# A nanobody against a DUF4404 family protein

The target is a DUF4404 family protein from an Actinomycetes bacterium: MPDDLEMLLERIRALIDANAEGAGLPRREVEPTLTEGYARALELDAECLRLEHRIDRLTMEIAAGHEVPAGKLSGLLRRLHETEQRGIQLRSLLAPLRELVAKAA

The starting nanobody, numbered sequentially rather than by an antibody scheme: EVQLVESGGGVVQPGGSLRLSCVASRIDVGSTMMAWYRQTPGNQRDWLATILGVGLTFYADSVKGRFTVSRDNAKNTVYLQMNSLRPEDTALYYCRDRKYHYWGQGTLVTVSS

Every structure and binding effect here is computed, not measured.

## The CDR2 loop and its surroundings

Which direction does binding move with p.Phe58Trp? Downward, by prediction. The binder's Phe58, in CDR2, rests against target Ser74 and Leu77. Tryptophan keeps Ser74 but loses Leu77, and binder Met33 parts from target Glu52. The larger ring probably fits this helical surface less well, and the starting design remains the incumbent, the best so far.

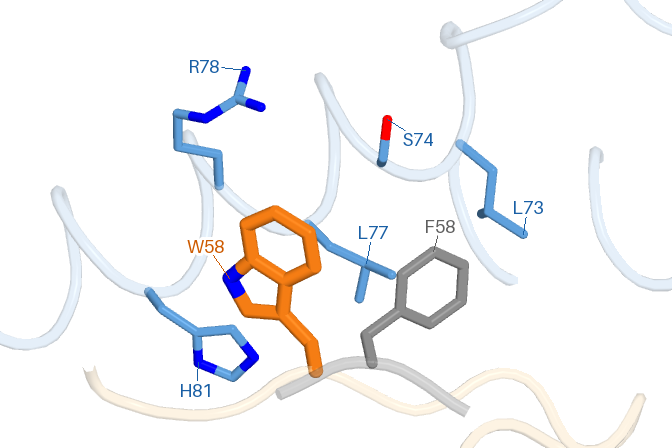
The p.Phe58Trp substitution near target Ser74 and Leu77, with the old side chain gray, the new one orange and target residues blue. Dashes in these pictures mark polar contacts in a single prediction; the text goes by what most predictions agree on, which may be fewer bonds.

Does the p.Gly53Glu/p.Leu56Phe mutant represent an improvement? No, it is predicted to be a large regression. In the incumbent's CDR2, Gly53 grazes target Thr59, while Leu56 brushes Ile62 and Leu73. The mutant cannot be placed reliably on the target, so the added charge, the added bulk or both could be responsible.

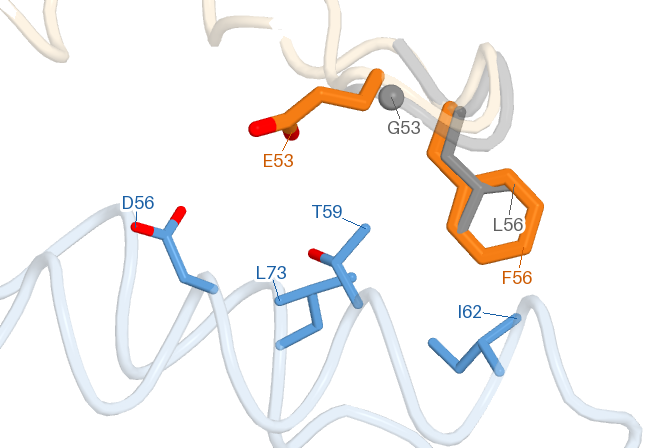
The p.Gly53Glu/p.Leu56Phe substitutions with target Asp56, Thr59, Ile62 and Leu73.

How does p.Phe58Gln/p.Arg98Leu change binding? It erodes predicted binding severely. Glutamine puts a polar group where a ring lay against target Leu77. Leucine removes the charge of CDR3's Arg98, which forms salt bridges with target Glu52 and Glu84 and leans on Leu80. No trustworthy complex emerges, and the two effects cannot be separated.

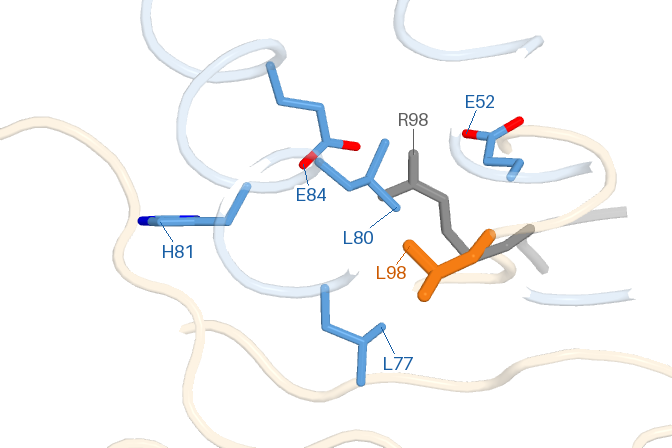
The p.Arg98Leu substitution with target Glu52, Leu80 and Glu84.

Does p.Leu52Met do anything to binding at all? Yes, it greatly weakens it in the model. The binder's Leu52, in CDR2, sits against target Leu73, and with methionine the binding arrangement becomes uncertain. Both side chains are hydrophobic, which suggests that leucine's shorter, branched shape matters.

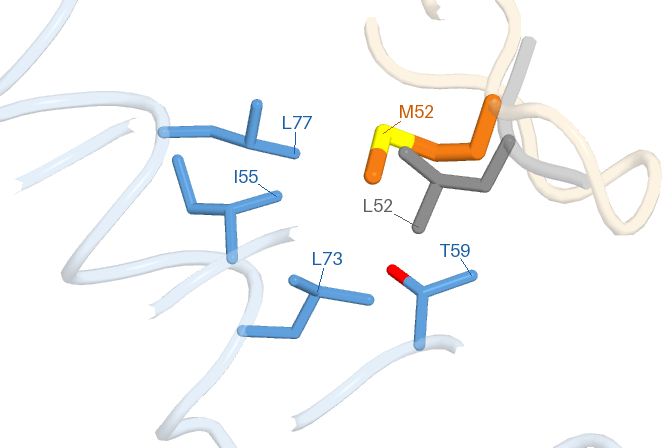
The p.Leu52Met substitution with target Ile55, Thr59, Leu73 and Leu77.

Does p.Gly53Met make the binder stick better? No, predicted binding stays roughly where it was. Methionine settles onto target Thr59, which glycine only skims, and binder Phe58 picks up target Leu73. However, binder Val54 lets go of target Ile62, so gains and losses may cancel. The incumbent stays.

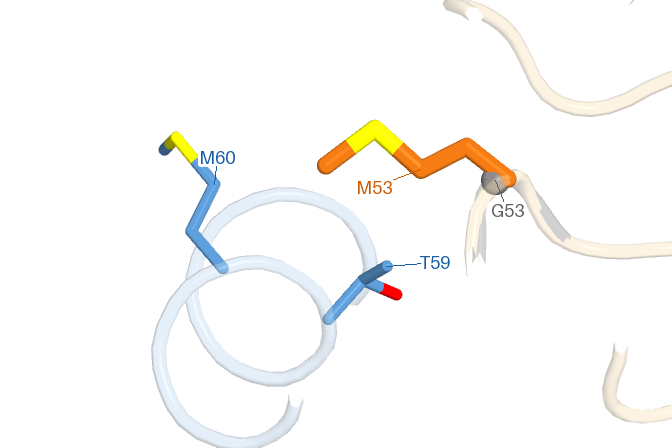
The p.Gly53Met substitution beside target Thr59 and Met60.

Is the binder improved by p.Leu52Tyr? It appears not, as computed binding worsens sharply. Tyrosine replaces the leucine lying against target Leu73, and no dependable structure results. A broad, rigid ring may be too much for this spot.

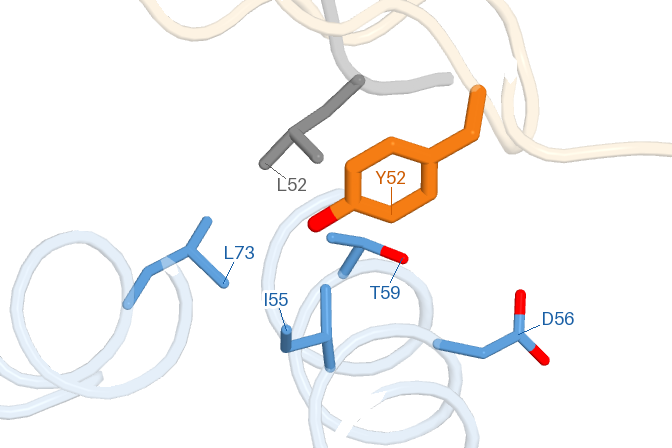
The p.Leu52Tyr substitution with target Ile55, Asp56, Thr59 and Leu73.

Which way does binding go with p.Gly53Ser? Upward, the model predicts, and this mutant becomes the incumbent. Like glycine, serine hardly reaches target Thr59. Elsewhere, binder Phe58 gains target Leu73 and binder Met33 loses target Glu52. These contacts do not explain the gain, though serine may steady the loop by being less flexible than glycine.

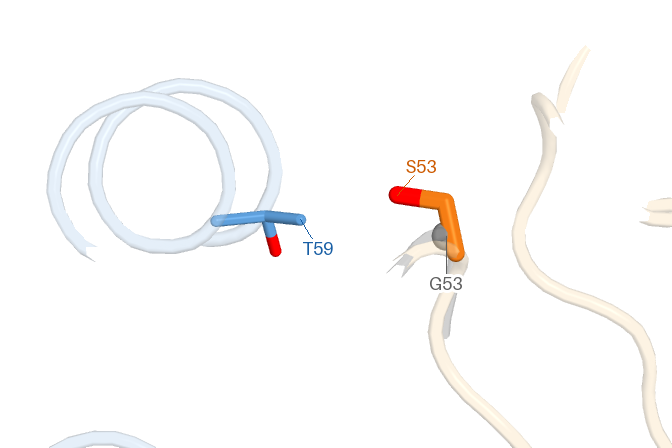
The p.Gly53Ser substitution beside target Thr59.

## CDR3 and the target's glutamates

Does p.Arg98Trp represent an improvement? Yes, a predicted one, and it joins Ser53 in the incumbent. Arginine's salt bridges to target Glu52 and Glu84 give way to a ring lying against Glu52 and Leu80. Binder Met33 gains target Leu77, although binder Tyr37 loses its hydrogen bond to Glu84 and binder His101 stops pressing on Glu52. Exposed salt bridges compete with water, so covering Leu80 and the nonpolar stem of Glu52 may be worth more.

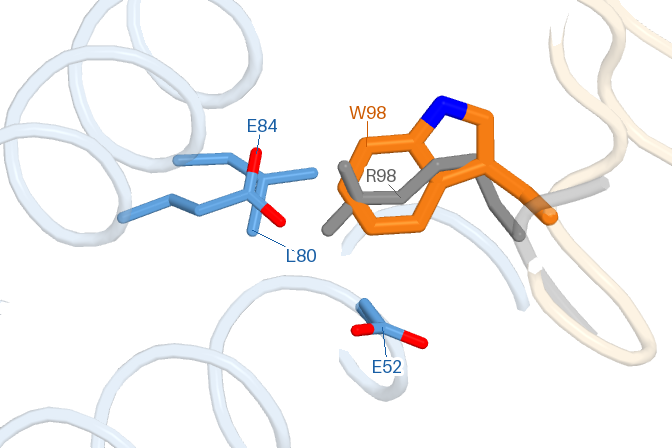
The p.Arg98Trp substitution with target Glu52, Leu80 and Glu84.

## CDR2 along the target's hydrophobic surface

What does p.Val54Ile/p.Phe58Ile do to binding? It boosts predicted binding, and both CDR2 substitutions enter the incumbent. Ile54 keeps valine's contacts with target Thr59 and Ile62 but drops Ala63. Ile58 keeps target Ser74 and Leu77 but drops Leu73.

Binder Thr50 leaves target Leu77 and regains a hydrogen bond to His81 seen in the starting design, while framework Tyr37 again rests on and hydrogen bonds to target Glu84. The pair may seat the whole binder better, but neither substitution can take the credit alone.

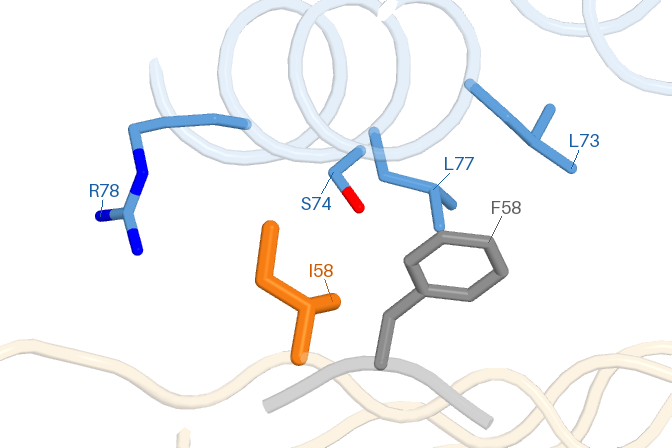
The p.Phe58Ile substitution with target Leu73, Ser74 and Leu77.

Does p.Thr32Ile/p.Ile58Phe affect binding at all? Yes, it is expected to weaken it. Binder position 32, in CDR1, has no lasting target contact with either side chain. Phe58 recovers target Leu73 and binder Thr50 returns to Leu77, but binder Leu52 loses Leu77 and binder Tyr37 disengages from Glu84. This hints that isoleucine suits position 58 better, although an indirect effect of Ile32 remains possible.

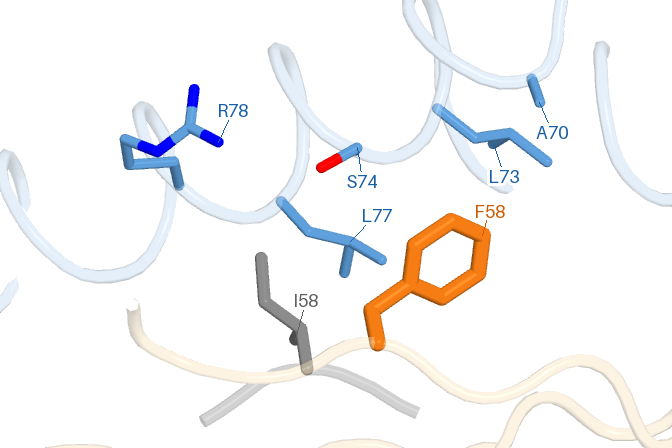
The p.Ile58Phe substitution with target Leu73, Ser74 and Leu77.

Does p.Leu52Arg/p.Ile54Pro help the binder stick? No, predicted binding is far worse. In the incumbent, Leu52 covers target Leu73 and Leu77, and Ile54 covers Thr59 and Ile62. Arginine brings a long, charged side chain to this greasy patch, while proline constrains the loop. Either could explain why no convincing complex forms.

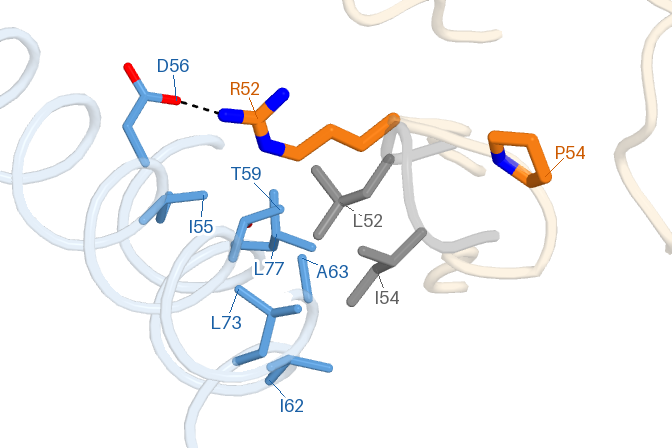
The p.Leu52Arg/p.Ile54Pro substitutions with target Thr59, Ile62, Leu73 and Leu77.

Is the binder improved by p.Leu56Trp? Apparently not, since modelled binding worsens. Tryptophan keeps the contact that binder Leu56 makes with target Leu73 and adds Ile62. The contacts do not account for the decline, a reminder that touching more of the target need not mean fitting it better.

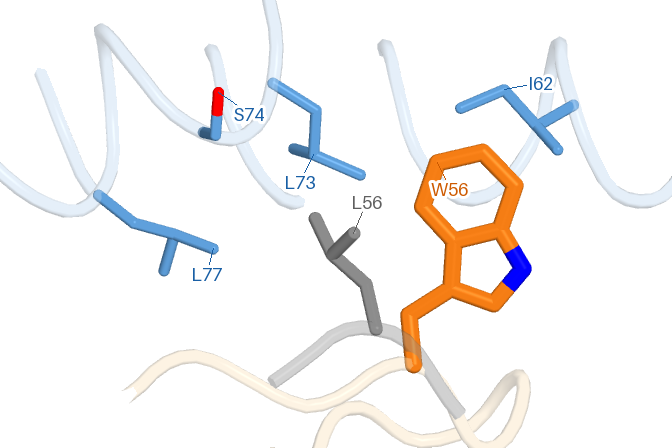
The p.Leu56Trp substitution with target Ile62 and Leu73.

Where does p.Leu52Arg/p.Leu56Arg take binding? Steeply downward, by prediction. Both binder leucines lie against target Leu73, and Leu52 also meets Leu77. With arginines there, the binder finds no reliable placement, plausibly because burying charge against hydrocarbon is costly.

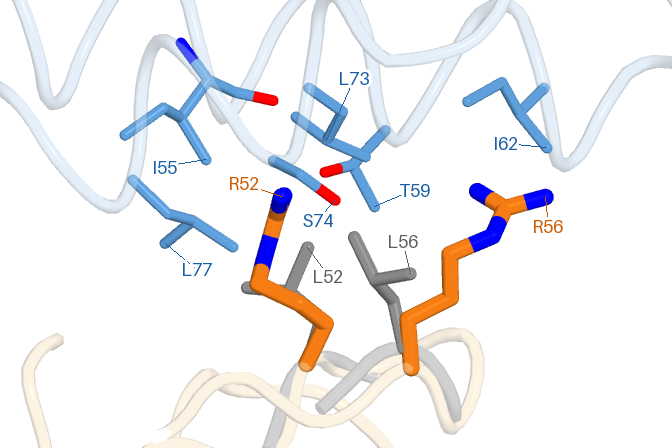
The p.Leu52Arg/p.Leu56Arg mutant laid onto the incumbent's pose, near target Ile62, Leu73 and Leu77.

Is p.Thr50Ser an improvement? No, computed binding is about the same, and the incumbent stays. Serine preserves the hydrogen bond from this CDR2 position to target His81, and framework Trp47 adds a contact with target Gln85. Threonine's methyl group seems dispensable when the hydroxyl remains.

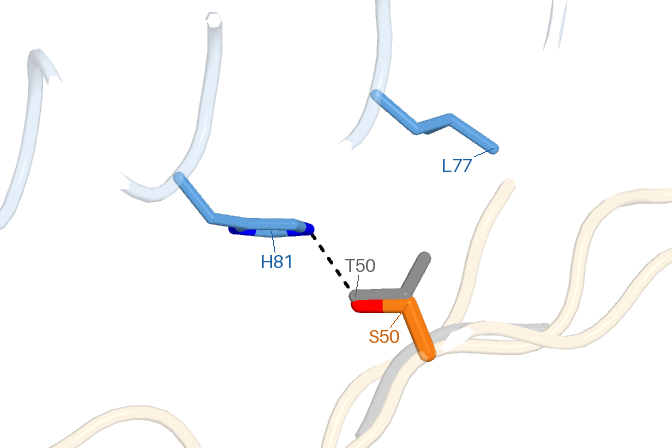
The p.Thr50Ser substitution with target Leu77 and His81.

How does p.Leu52Phe change binding? It erodes it heavily in the prediction. The binder's leucine fits against target Leu73 and Leu77, whereas phenylalanine leaves the complex in doubt. Since this ring lacks tyrosine's hydroxyl and fares badly too, size or shape is the likelier problem.

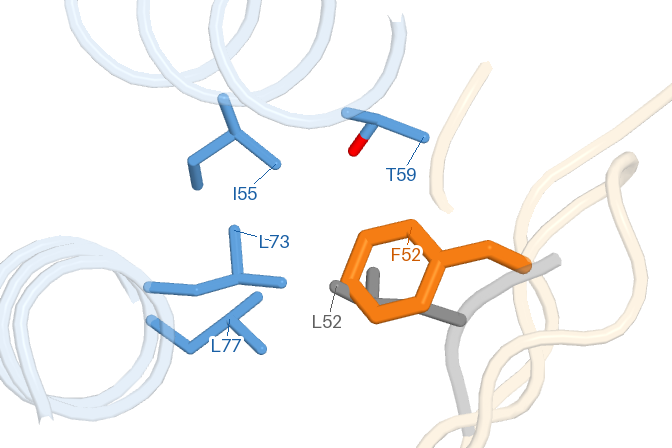
The p.Leu52Phe substitution with target Ile55, Leu73 and Leu77.

Does p.Leu52Val do anything to binding? Not really, as it is predicted to be about neutral. Valine keeps target Leu77 but loses Leu73. Binder Ile54 now reaches Leu73 and Ala63, and binder His101 hydrogen bonds to target Glu52. Neighbors can apparently compensate for a smaller branched side chain, though the incumbent keeps leucine.

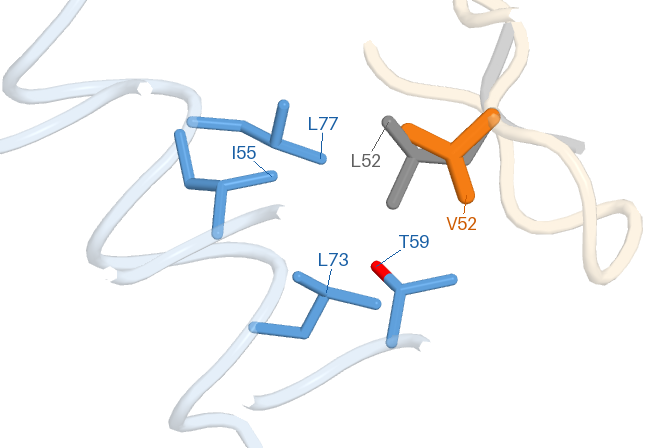
The p.Leu52Val substitution with target Leu73 and Leu77.

Does p.Leu56Asp/p.Ile58Phe make the binder hold on better? No, it makes predicted binding much worse. Asp56 scarcely meets target Leu73, which leucine covered, while Phe58 adds Leu73 to its Ser74 and Leu77 contacts. The drop exceeds that of the earlier mutant restoring Phe58, which casts suspicion on a charge beside the hydrophobic patch, though aspartate is not tested alone.

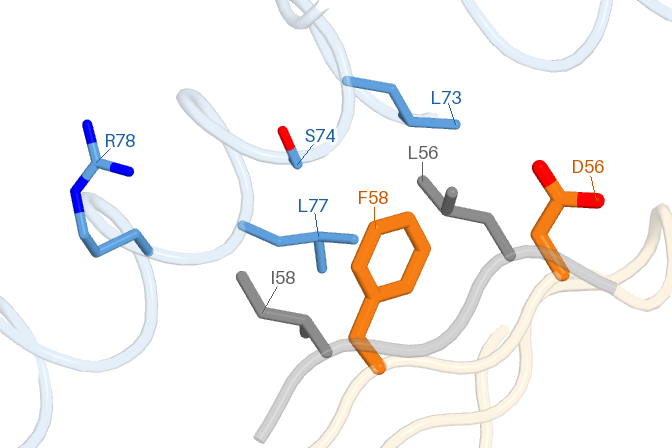
The p.Leu56Asp/p.Ile58Phe substitutions with target Leu73, Ser74 and Leu77.

## CDR2 and CDR3 together

Is the binder improved by p.Leu56Ile/p.Arg96Ser? It appears not, for predicted binding falls sharply. Isoleucine reshapes the side chain facing target Leu73, and serine removes the salt bridge between CDR3's Arg96 and target Glu84. The mutant has no well-defined position on the target. Losing the salt bridge looks like the larger chemical change, but either substitution could contribute.

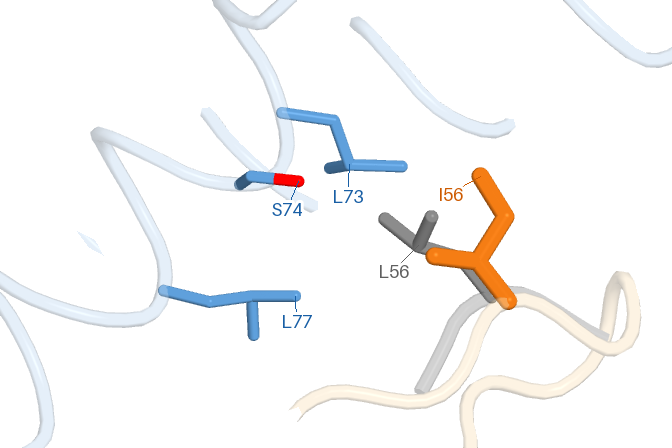
The p.Leu56Ile substitution with target Leu73, Ser74 and Leu77.

## What the target wants from a binder

The best design overall carries p.Gly53Ser/p.Val54Ile/p.Phe58Ile/p.Arg98Trp. It is predicted to bind far better than the starting nanobody, with moderate confidence in the modelled interface.

Its sequence is: EVQLVESGGGVVQPGGSLRLSCVASRIDVGSTMMAWYRQTPGNQRDWLATILSIGLTIYADSVKGRFTVSRDNAKNTVYLQMNSLRPEDTALYYCRDWKYHYWGQGTLVTVSS

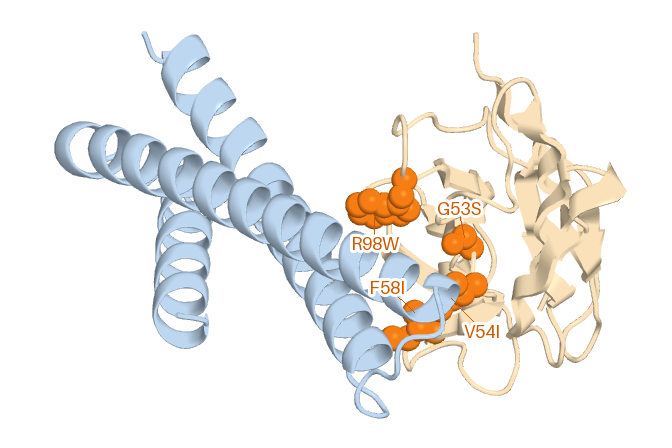
The whole final complex, with the target pale blue, the binder pale orange and the side chains that differ from the start as orange spheres.

The predictions favor compact, branched hydrophobic side chains in CDR2, facing target Thr59, Ile62, Leu73 and Leu77. That means leucine or valine at binder position 52, leucine at 56, and isoleucines at 54 and 58, which are supported as a pair. Serine is preferred at 53, and either threonine or serine at 50 supplies a hydroxyl for target His81.

In CDR3, the predictions favor Trp98, which in the final model lies against target Glu52, Leu80, His81 and Glu84. Arg96 seems worth keeping for its salt bridge to Glu84. The framework contributes too, though no substitution tests it: binder Tyr37 hydrogen bonds to target Glu84, Trp47 to His81 and Gln44 to Ser92, while Asp61 pairs with target Arg78.

The predictions argue against methionine or aromatic rings at binder position 52, and against tryptophan at 56 or 58. Every mutant that adds a charge to CDR2 also fares very poorly, although each carries a second substitution. On this part of the target, a close nonpolar fit appears to count for more than extra bulk.